The chemical problem at this site is that hydrophobic side chains, several lysines, acidic residues and backbone hydrogen-bonding groups all share one surface of helices, strands and loops. A binder has to cover the nonpolar parts while accommodating the polar ones. The target is ribosomal RNA large subunit methyltransferase H from Alphaproteobacteria, and the binder is a 124-residue nanobody. All structures and binding changes here are computational predictions, with nothing measured in the lab.

Target sequence: MKIIIFAFGSFNNSPYKIIFEEFIKRITFKIELRELKLKNANNLNSDLLKQKECEIILNNIKKDDVIIALDEKGKQLDSVEFSKIINNYRINCSRDIIFILGGADGLDQMIIKRANLVMSLSKMTLPHLMARIVLIEQIYRAQTIINNHPYHRV

Starting nanobody: QVQLQESGGGLVQAGGSLKLSCTASGLISSLQAMGWFRQIARKKREFVASIEIVLGKKNYLDSVKGRFIISRDDAKNTLYLQMNSLKPEDTAVYYCAARKTLRFSLDEEWFDYWGQGTQVTVSS

Backbone model:
């Protein structure tokens, strides 16, 4: 079982890359970030951009993959709840667990309907790269809760 | 891929109780939540109660809160609805439902699997 994060756009030389990589080092699960690319994104209106992003995502997932869509209107979970859901996916012998970060315009409804979980990181709007940091930190925190590591305090 | 079988419906006098059961079979590992809907003749199905499989969170229609209790037996893959203090307005066909996606909305369109329905009739 591997955890995969799909996100559009690159860290480039952002300081967020360093922070993200520090959390990756602490995570014992097999985990990777896939920075997906969409040609000519600046020429597309909101609906077409989401549709094209949806096509790329669907071409990179398998039927039985566990899909966690990150959406502003998604279900809000505390860290303990998130850890329980992640652990349940691990135990039930799911294939890969794939987190999908949408672009600025959110995710196409086809992705939302495919997802096993539609969740929100915050009611507040987060910059895209910050959202990656919050996500990777919460994945690490979920690991620490599962393993009874004192990083997470009740 | 998931089959839902309801039982436990019937005729009861107002103030009485019934317990509905719903057994799930098939690809049940894909399920994230289960619940009950009801349909009064020629009306849209109305949400009654739900339970999340992993977190155990429960939701109730306001008019049944305190009277109906949803629960689930994980070992038997069986969903229950204990209906107490029944009123004539609770008369409906009750449907077991299940969904593959955990999300905020409880609208019927987000439930993927449905049972055949069981009639509950509450006489005055």
């Amino acid at each position: 079982m591997k955890i995969i994060i799909f996100a559009f756009g690159s860290f480039n030389n952002s300081p967020y890359k360093i922070i993200f990589e520090e959390f990756i080092k602490r995570i014992t699960f097999k985990i990777e970030l896939r920075e997906l690319k969409l040609k000519n994104a600046n020429n597309l209106n909101s609906d077409l951009l989401k549709q094209k992003e949806c096509e790329i995502i669907l071409n990179n997932i398998k039927k039985d993959d566990v899909i966690i869509a990150l959406d502003e209107k998604g279900k809000q979970l505390d860290s303990v709840e998130f850890s329980k859901i992640i652990n349940n996916y691990r135990i039930n012998c799911s294939r890969d667990i794939i987190f999908i970060l949408g672009g600025a315009d959110g995710l196409d409804q086809m992705i939302i309907k495919r997802a096993n979980l539609v969740m929100s990181l915050s009611k507040m709007t987060l910059p895209h790269l910050m959202a990656r940091i919050v996500l990777i930190e919460q994945i690490y925190r979920a690991q620490t809760i599962i393993n009874n590591h004192p990083y997470h305090r009740v | 891929q998931v089959q839902l079988q309801e039982s436990g419906g019937g005729l009861v006098q107002a103030g009485g109780s019934l317990k509905l059961s719903c057994t799930a079979s098939g690809l049940i590992s894909s399920l994230q939540a289960m619940g009950w809907f009801r349909q009064i003749a020629r009306k849209k199905r109305e949400f009654v109660a739900s339970i999340e499989i992993v977190l155990g969170k429960k939701n109730y229609l306001d008019s049944v809160k305190g009277r109906f209790i949803i629960s689930r037996d994980d070992a038997k893959n069986t969903l229950y609805l204990q209906m107490n203090s029944l009123k004539p307005e609770d008369t409906a066909v009750y449907y077991c439902a299940a969904r593959k996606t955990l999300r905020f909305s409880l609208d019927e369109e987000w439930f993927d699997y449905w049972g055949q329905g069981t009639q509950v009739t509450v006489s005055s």

Numbering is sequential along each chain, not an antibody scheme. In the starting model, the binder's CDR2 sets Val54 and Leu55 against a target helix and forms two salt bridges, Glu52 to target Lys75 and Lys57 to target Glu81. CDR3 reaches target Lys113 to Val118 through Thr101, Leu102 and Trp110. Each replacement is made in the binder, on the running best, and judged against it.

## Design 1: position 102

The replacement p.Leu102Asn in CDR3 is predicted to be deleterious. Leu102 lies against target Lys75 and Leu117, while its backbone hydrogen-bonds to the backbones of target Asn116 and Val118. The variant cannot be placed reliably on the target. Asparagine is similar in size but polar, so the site probably needs nonpolar cover. The starting design stays.

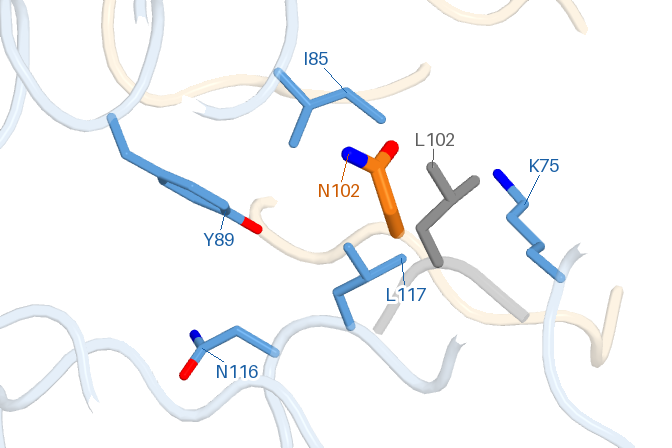
p.Leu102Asn near target Lys75, Asn116 and Leu117, with the old side chain in gray, the new one in orange and target residues in blue. These views use one predicted model apiece and draw its polar contacts as dashes; the text follows the consensus of the predictions, so the two can differ.

## Design 2: position 100

p.Lys100Arg, also in CDR3, is predicted to be neutral. Lysine only grazes target Ala115 and Asn116, and arginine grazes just Asn116. Exchanging one long cation for another at the rim changes little, and Lys100 is retained.

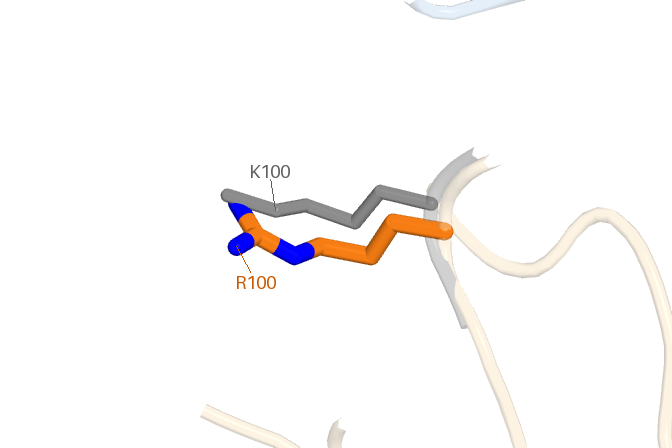
p.Lys100Arg, with no target residue close enough to draw.

## Design 3: position 54

With p.Val54Ile in CDR2, the design comes out ahead in the prediction. Valine contacts target Ile85 and Asn88, and isoleucine keeps both while reaching Tyr89. The extra carbon plausibly covers more nonpolar surface without giving up the branched shape. This becomes the running best.

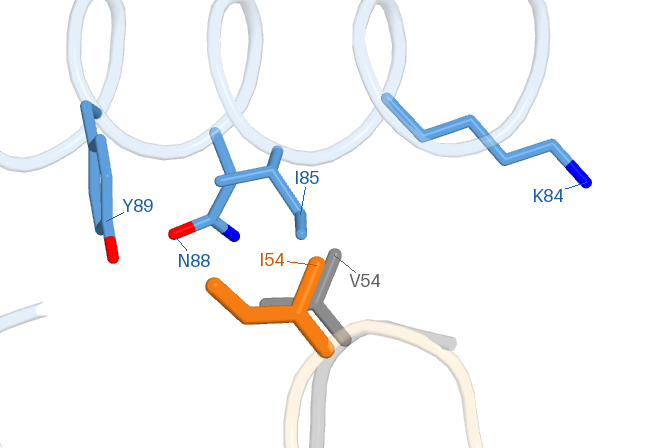
p.Val54Ile beside target Ile85, Asn88 and Tyr89.

## Design 4: position 55

p.Leu55Glu in CDR2 gives a large predicted loss. Leu55 rests against target Glu81, Lys84 and Ile85, whereas the variant has no dependable binding geometry. Despite the nearby lysine, a carboxylate probably suffers from sitting between another acid and a hydrophobic residue. Leucine stays.

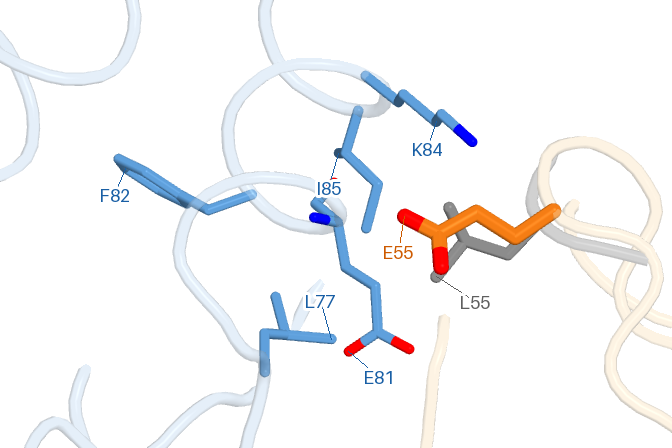
p.Leu55Glu, laid onto the earlier design's pose, near target Glu81, Lys84 and Ile85.

## Design 5: position 104

p.Phe104Ser in CDR3 is predicted to be strongly beneficial. Phenylalanine merely brushes the target's Lys73–Gly74–Lys75 loop. Serine hydrogen-bonds to the Lys73 backbone and settles against Lys75, and binder Thr101 gains a hydrogen bond to the backbone of target Lys113. Removing the ring may let CDR3 seat more closely. The running best now carries Ile54 and Ser104.

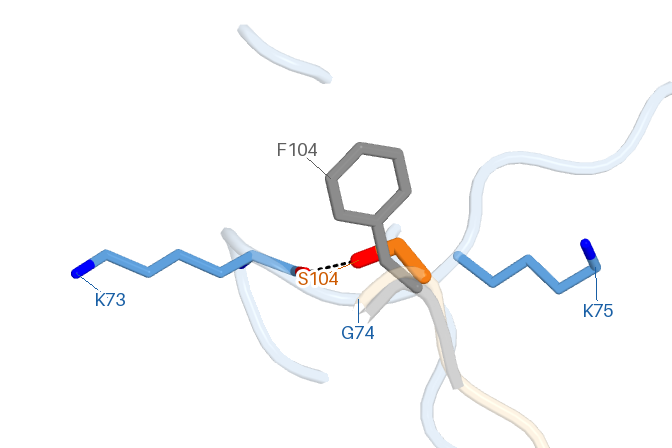
p.Phe104Ser beside target Lys73, Gly74 and Lys75.

## Design 6: position 107

For p.Asp107Ser in CDR3, the prediction is essentially unchanged. Neither residue keeps a lasting contact with the target, which would explain why removing the charge matters so little. The running best keeps aspartate.

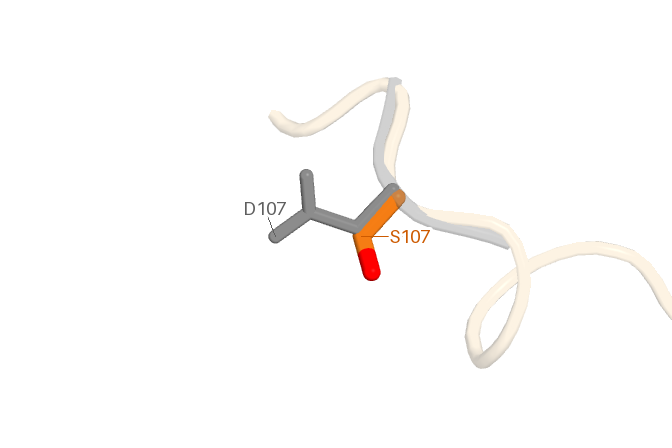
p.Asp107Ser, with no target residue within drawing range.

## Design 7: position 102

p.Leu102Tyr comes out far behind in the prediction. Leucine's fit against target Lys75 and Leu117 gives way to an uncertain placement of the binder. Taken with asparagine, this suggests that shape matters as well as polarity: a rigid, hydroxyl-bearing ring may not fit while the backbone stays paired with the target. Leu102 remains.

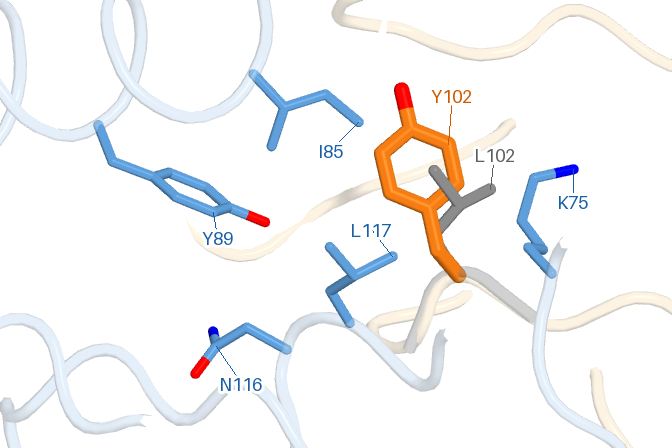
p.Leu102Tyr near target Lys75, Asn116 and Leu117.

## Design 8: positions 54 and 102

Together, p.Ile54Asn and p.Leu102Lys are predicted to be strongly deleterious. No trustworthy complex emerges. The pair puts an amide where isoleucine meets target Ile85, Asn88 and Tyr89, and a positive charge where leucine meets target Lys75 and Leu117. Either could be responsible, and neither is carried forward.

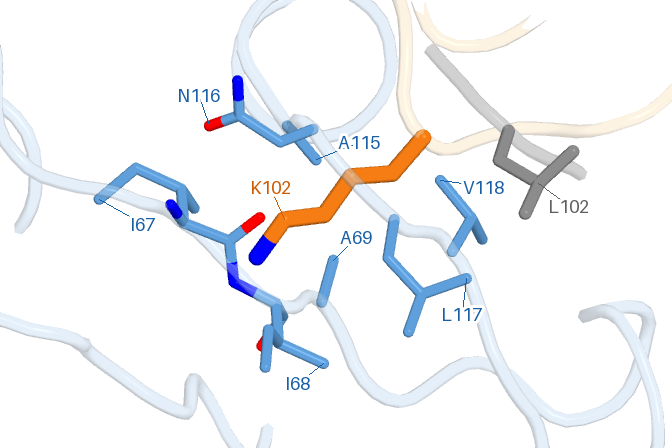
p.Leu102Lys, laid onto the earlier design's pose, near target Asn116, Leu117 and Val118.

## Design 9: position 28

p.Ile28Val in CDR1 brings neither a predicted gain nor a loss. Neither side chain consistently reaches the target, so this small hydrophobic trim has no evident interaction to alter. It is not kept.

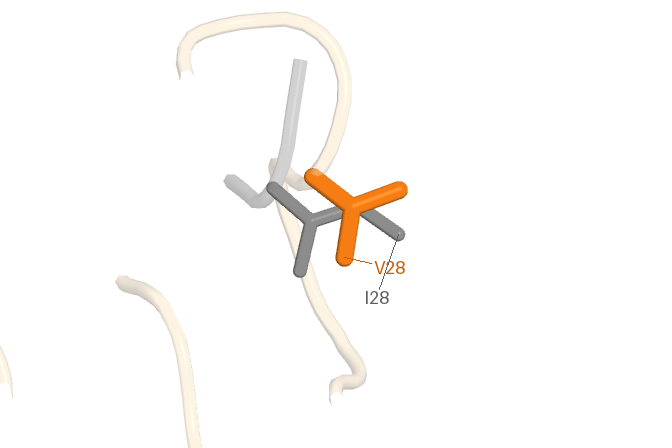
p.Ile28Val, with no target residue near enough to show.

## Design 10: position 106

p.Leu106His in CDR3 comes out level in the prediction. Neither residue engages the target steadily. Binder Ser104 loses its nonpolar contact with target Lys75, apparently at little cost. The running best is unchanged.

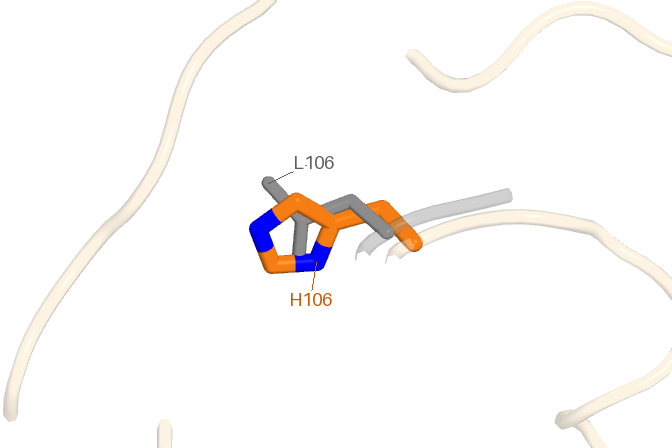
p.Leu106His, with no target residue in range.

## Design 11: position 101

A large predicted loss follows p.Thr101Arg in CDR3. Threonine fits against target Ala115 and hydrogen-bonds to the backbones of Lys113 and Ala115; arginine keeps only the Lys113 bond. Binder Arg103 gains hydrogen bonds to the target's Ile112 and Ala115 backbones, but binder Ile54 loses target Tyr89 and binder Trp110 loses target Ile112. The long side chain seems to shift the interface, and the new bonds do not compensate. Threonine stays.

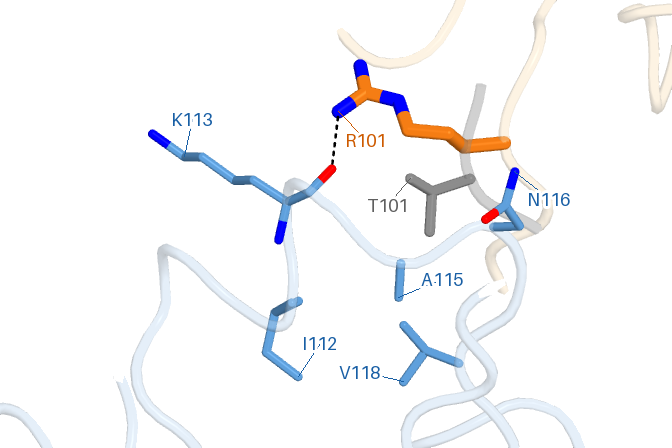
p.Thr101Arg near target Ile112, Lys113 and Ala115.

## Design 12: position 55

p.Leu55Asn comes out behind in the prediction. Of leucine's target partners, asparagine keeps Glu81 and loses Lys84 and Ile85. Binder Ile54 trades target Ile85 and Tyr89 for Lys84, and binder Gln32 loses its hydrogen bond to Tyr89. Binder Thr101 and Leu102 newly touch target Asn116 and Ile85, respectively. Since both an amide and an acid fare poorly here, leucine's hydrophobicity is the likely requirement, and it is retained.

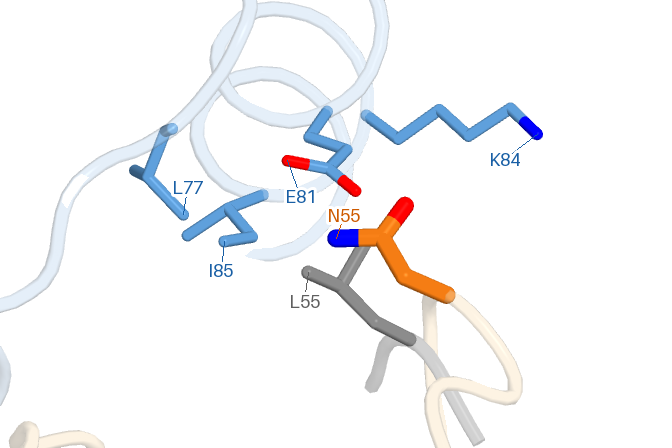
p.Leu55Asn near target Glu81, Lys84 and Ile85.

## Design 13: positions 104 and 112

Combining p.Ser104Tyr with p.Asp112Glu in CDR3 produces a large predicted loss. Tyrosine gives up serine's hydrogen bond and only skims target Lys73 to Lys75, much as phenylalanine does. Glu112 lacks aspartate's faint contact with target Lys113. Binder Thr101 also loses its bond to Lys113, and binder Lys57 its nonpolar contact with target Glu81. The ring is the likelier cause, though neither replacement is tested alone. Both are dropped.

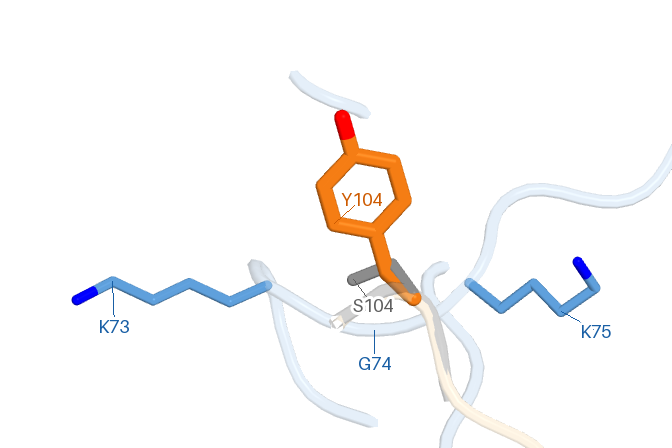
p.Ser104Tyr beside target Lys73, Gly74 and Lys75.

## Design 14: positions 103 and 107

The CDR3 pair p.Arg103Tyr and p.Asp107Ser is predicted to be beneficial. Arg103 contacts target Val118, and tyrosine adds Gly74, whose lack of a side chain can suit a flat ring. Binder Lys57 also no longer sits close to the like-charged target Lys75. Ser107 still has no regular target partner and is neutral alone in design 6, so tyrosine probably supplies the gain. Both enter the running best.

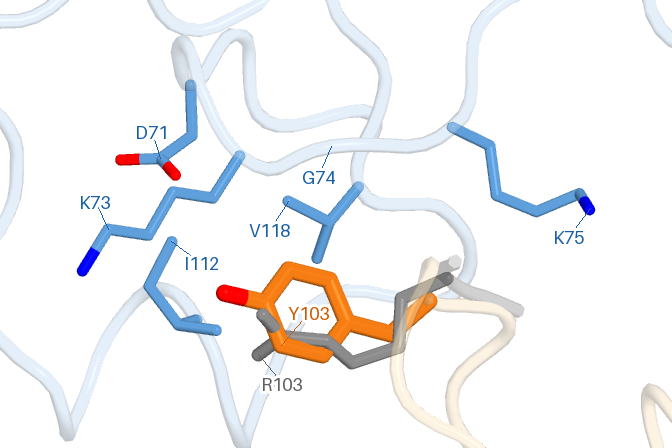
p.Arg103Tyr near target Gly74 and Val118.

## Design 15: position 103

p.Tyr103Ile is predicted to be deleterious. Isoleucine holds target Val118 but loses Gly74. Binder Ser104 loses its nonpolar contact with target Lys75, and binder Lys57 again approaches that lysine. Hydrophobicity alone seems insufficient, with the ring's reach and flat face likely contributing. Tyrosine stays.

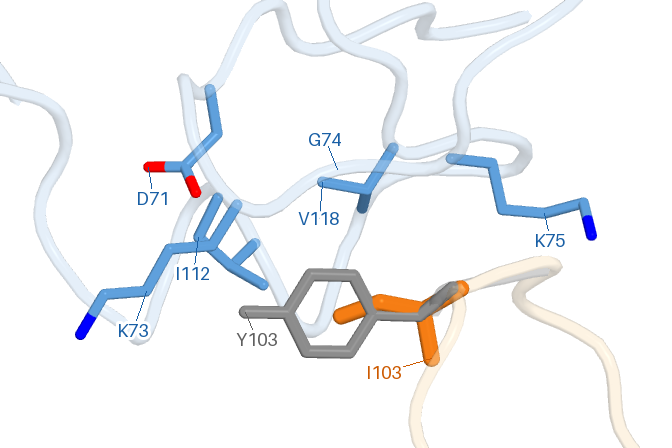
p.Tyr103Ile near target Gly74 and Val118.

## Design 16: positions 33 and 104

p.Ala33Glu in CDR1 together with p.Ser104Pro is predicted to be neutral. Neither residue at position 33 makes sustained target contact. Proline lacks serine's bond to target Lys73 but nestles against Gly74 and Lys75, while binder Tyr103 trades target Gly74 for Ile112. Compactness may therefore matter more at 104 than the hydrogen bond, although the two replacements could offset each other. Neither is adopted.

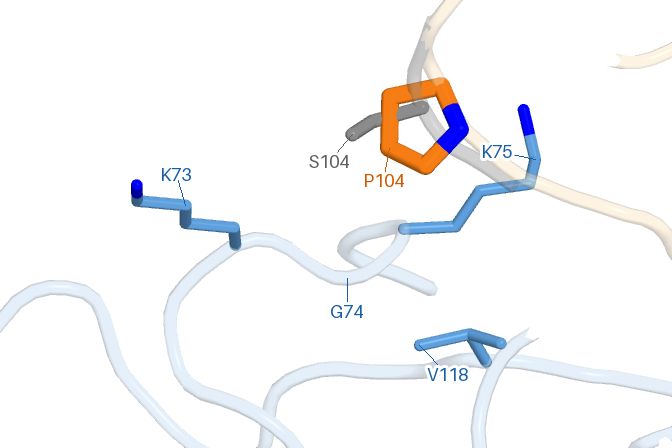
p.Ser104Pro beside target Lys73, Gly74 and Lys75.

## What the predictions favor

The overall best is design 14, carrying p.Val54Ile, p.Arg103Tyr, p.Phe104Ser and p.Asp107Ser. It comes out far ahead of the start in the prediction, with a confidently modelled interface.

Final nanobody: QVQLQESGGGLVQAGGSLKLSCTASGLISSLQAMGWFRQIARKKREFVASIEIILGKKNYLDSVKGRFIISRDDAKNTLYLQMNSLKPEDTAVYYCAARKTLYSSLSEEWFDYWGQGTQVTVSS

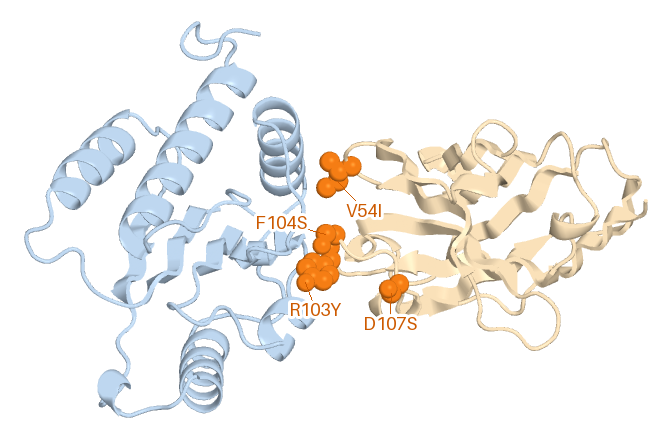
The final complex, with the target in pale blue, the binder in pale orange and side chains that differ from the start as orange spheres.

In CDR2, the predictions favor aliphatic side chains against the target helix around Ile85: isoleucine at 54 and leucine at 55. In CDR3, they favor threonine at 101 beside the target backbone, leucine at 102 against target Lys75 and Leu117, tyrosine at 103 across target Gly74 and Val118, and a compact residue such as serine at 104.

Binder Gln32, Glu52, Lys57 and Trp110 also make modelled contacts, but their importance is untested. The replacements tried at 28, 100, 106 and 107 make little difference on their own. The predictions argue against polar or charged residues at 55, polar or bulky ones at 102, arginine at 101, isoleucine in place of the ring at 103, and an aromatic ring at 104.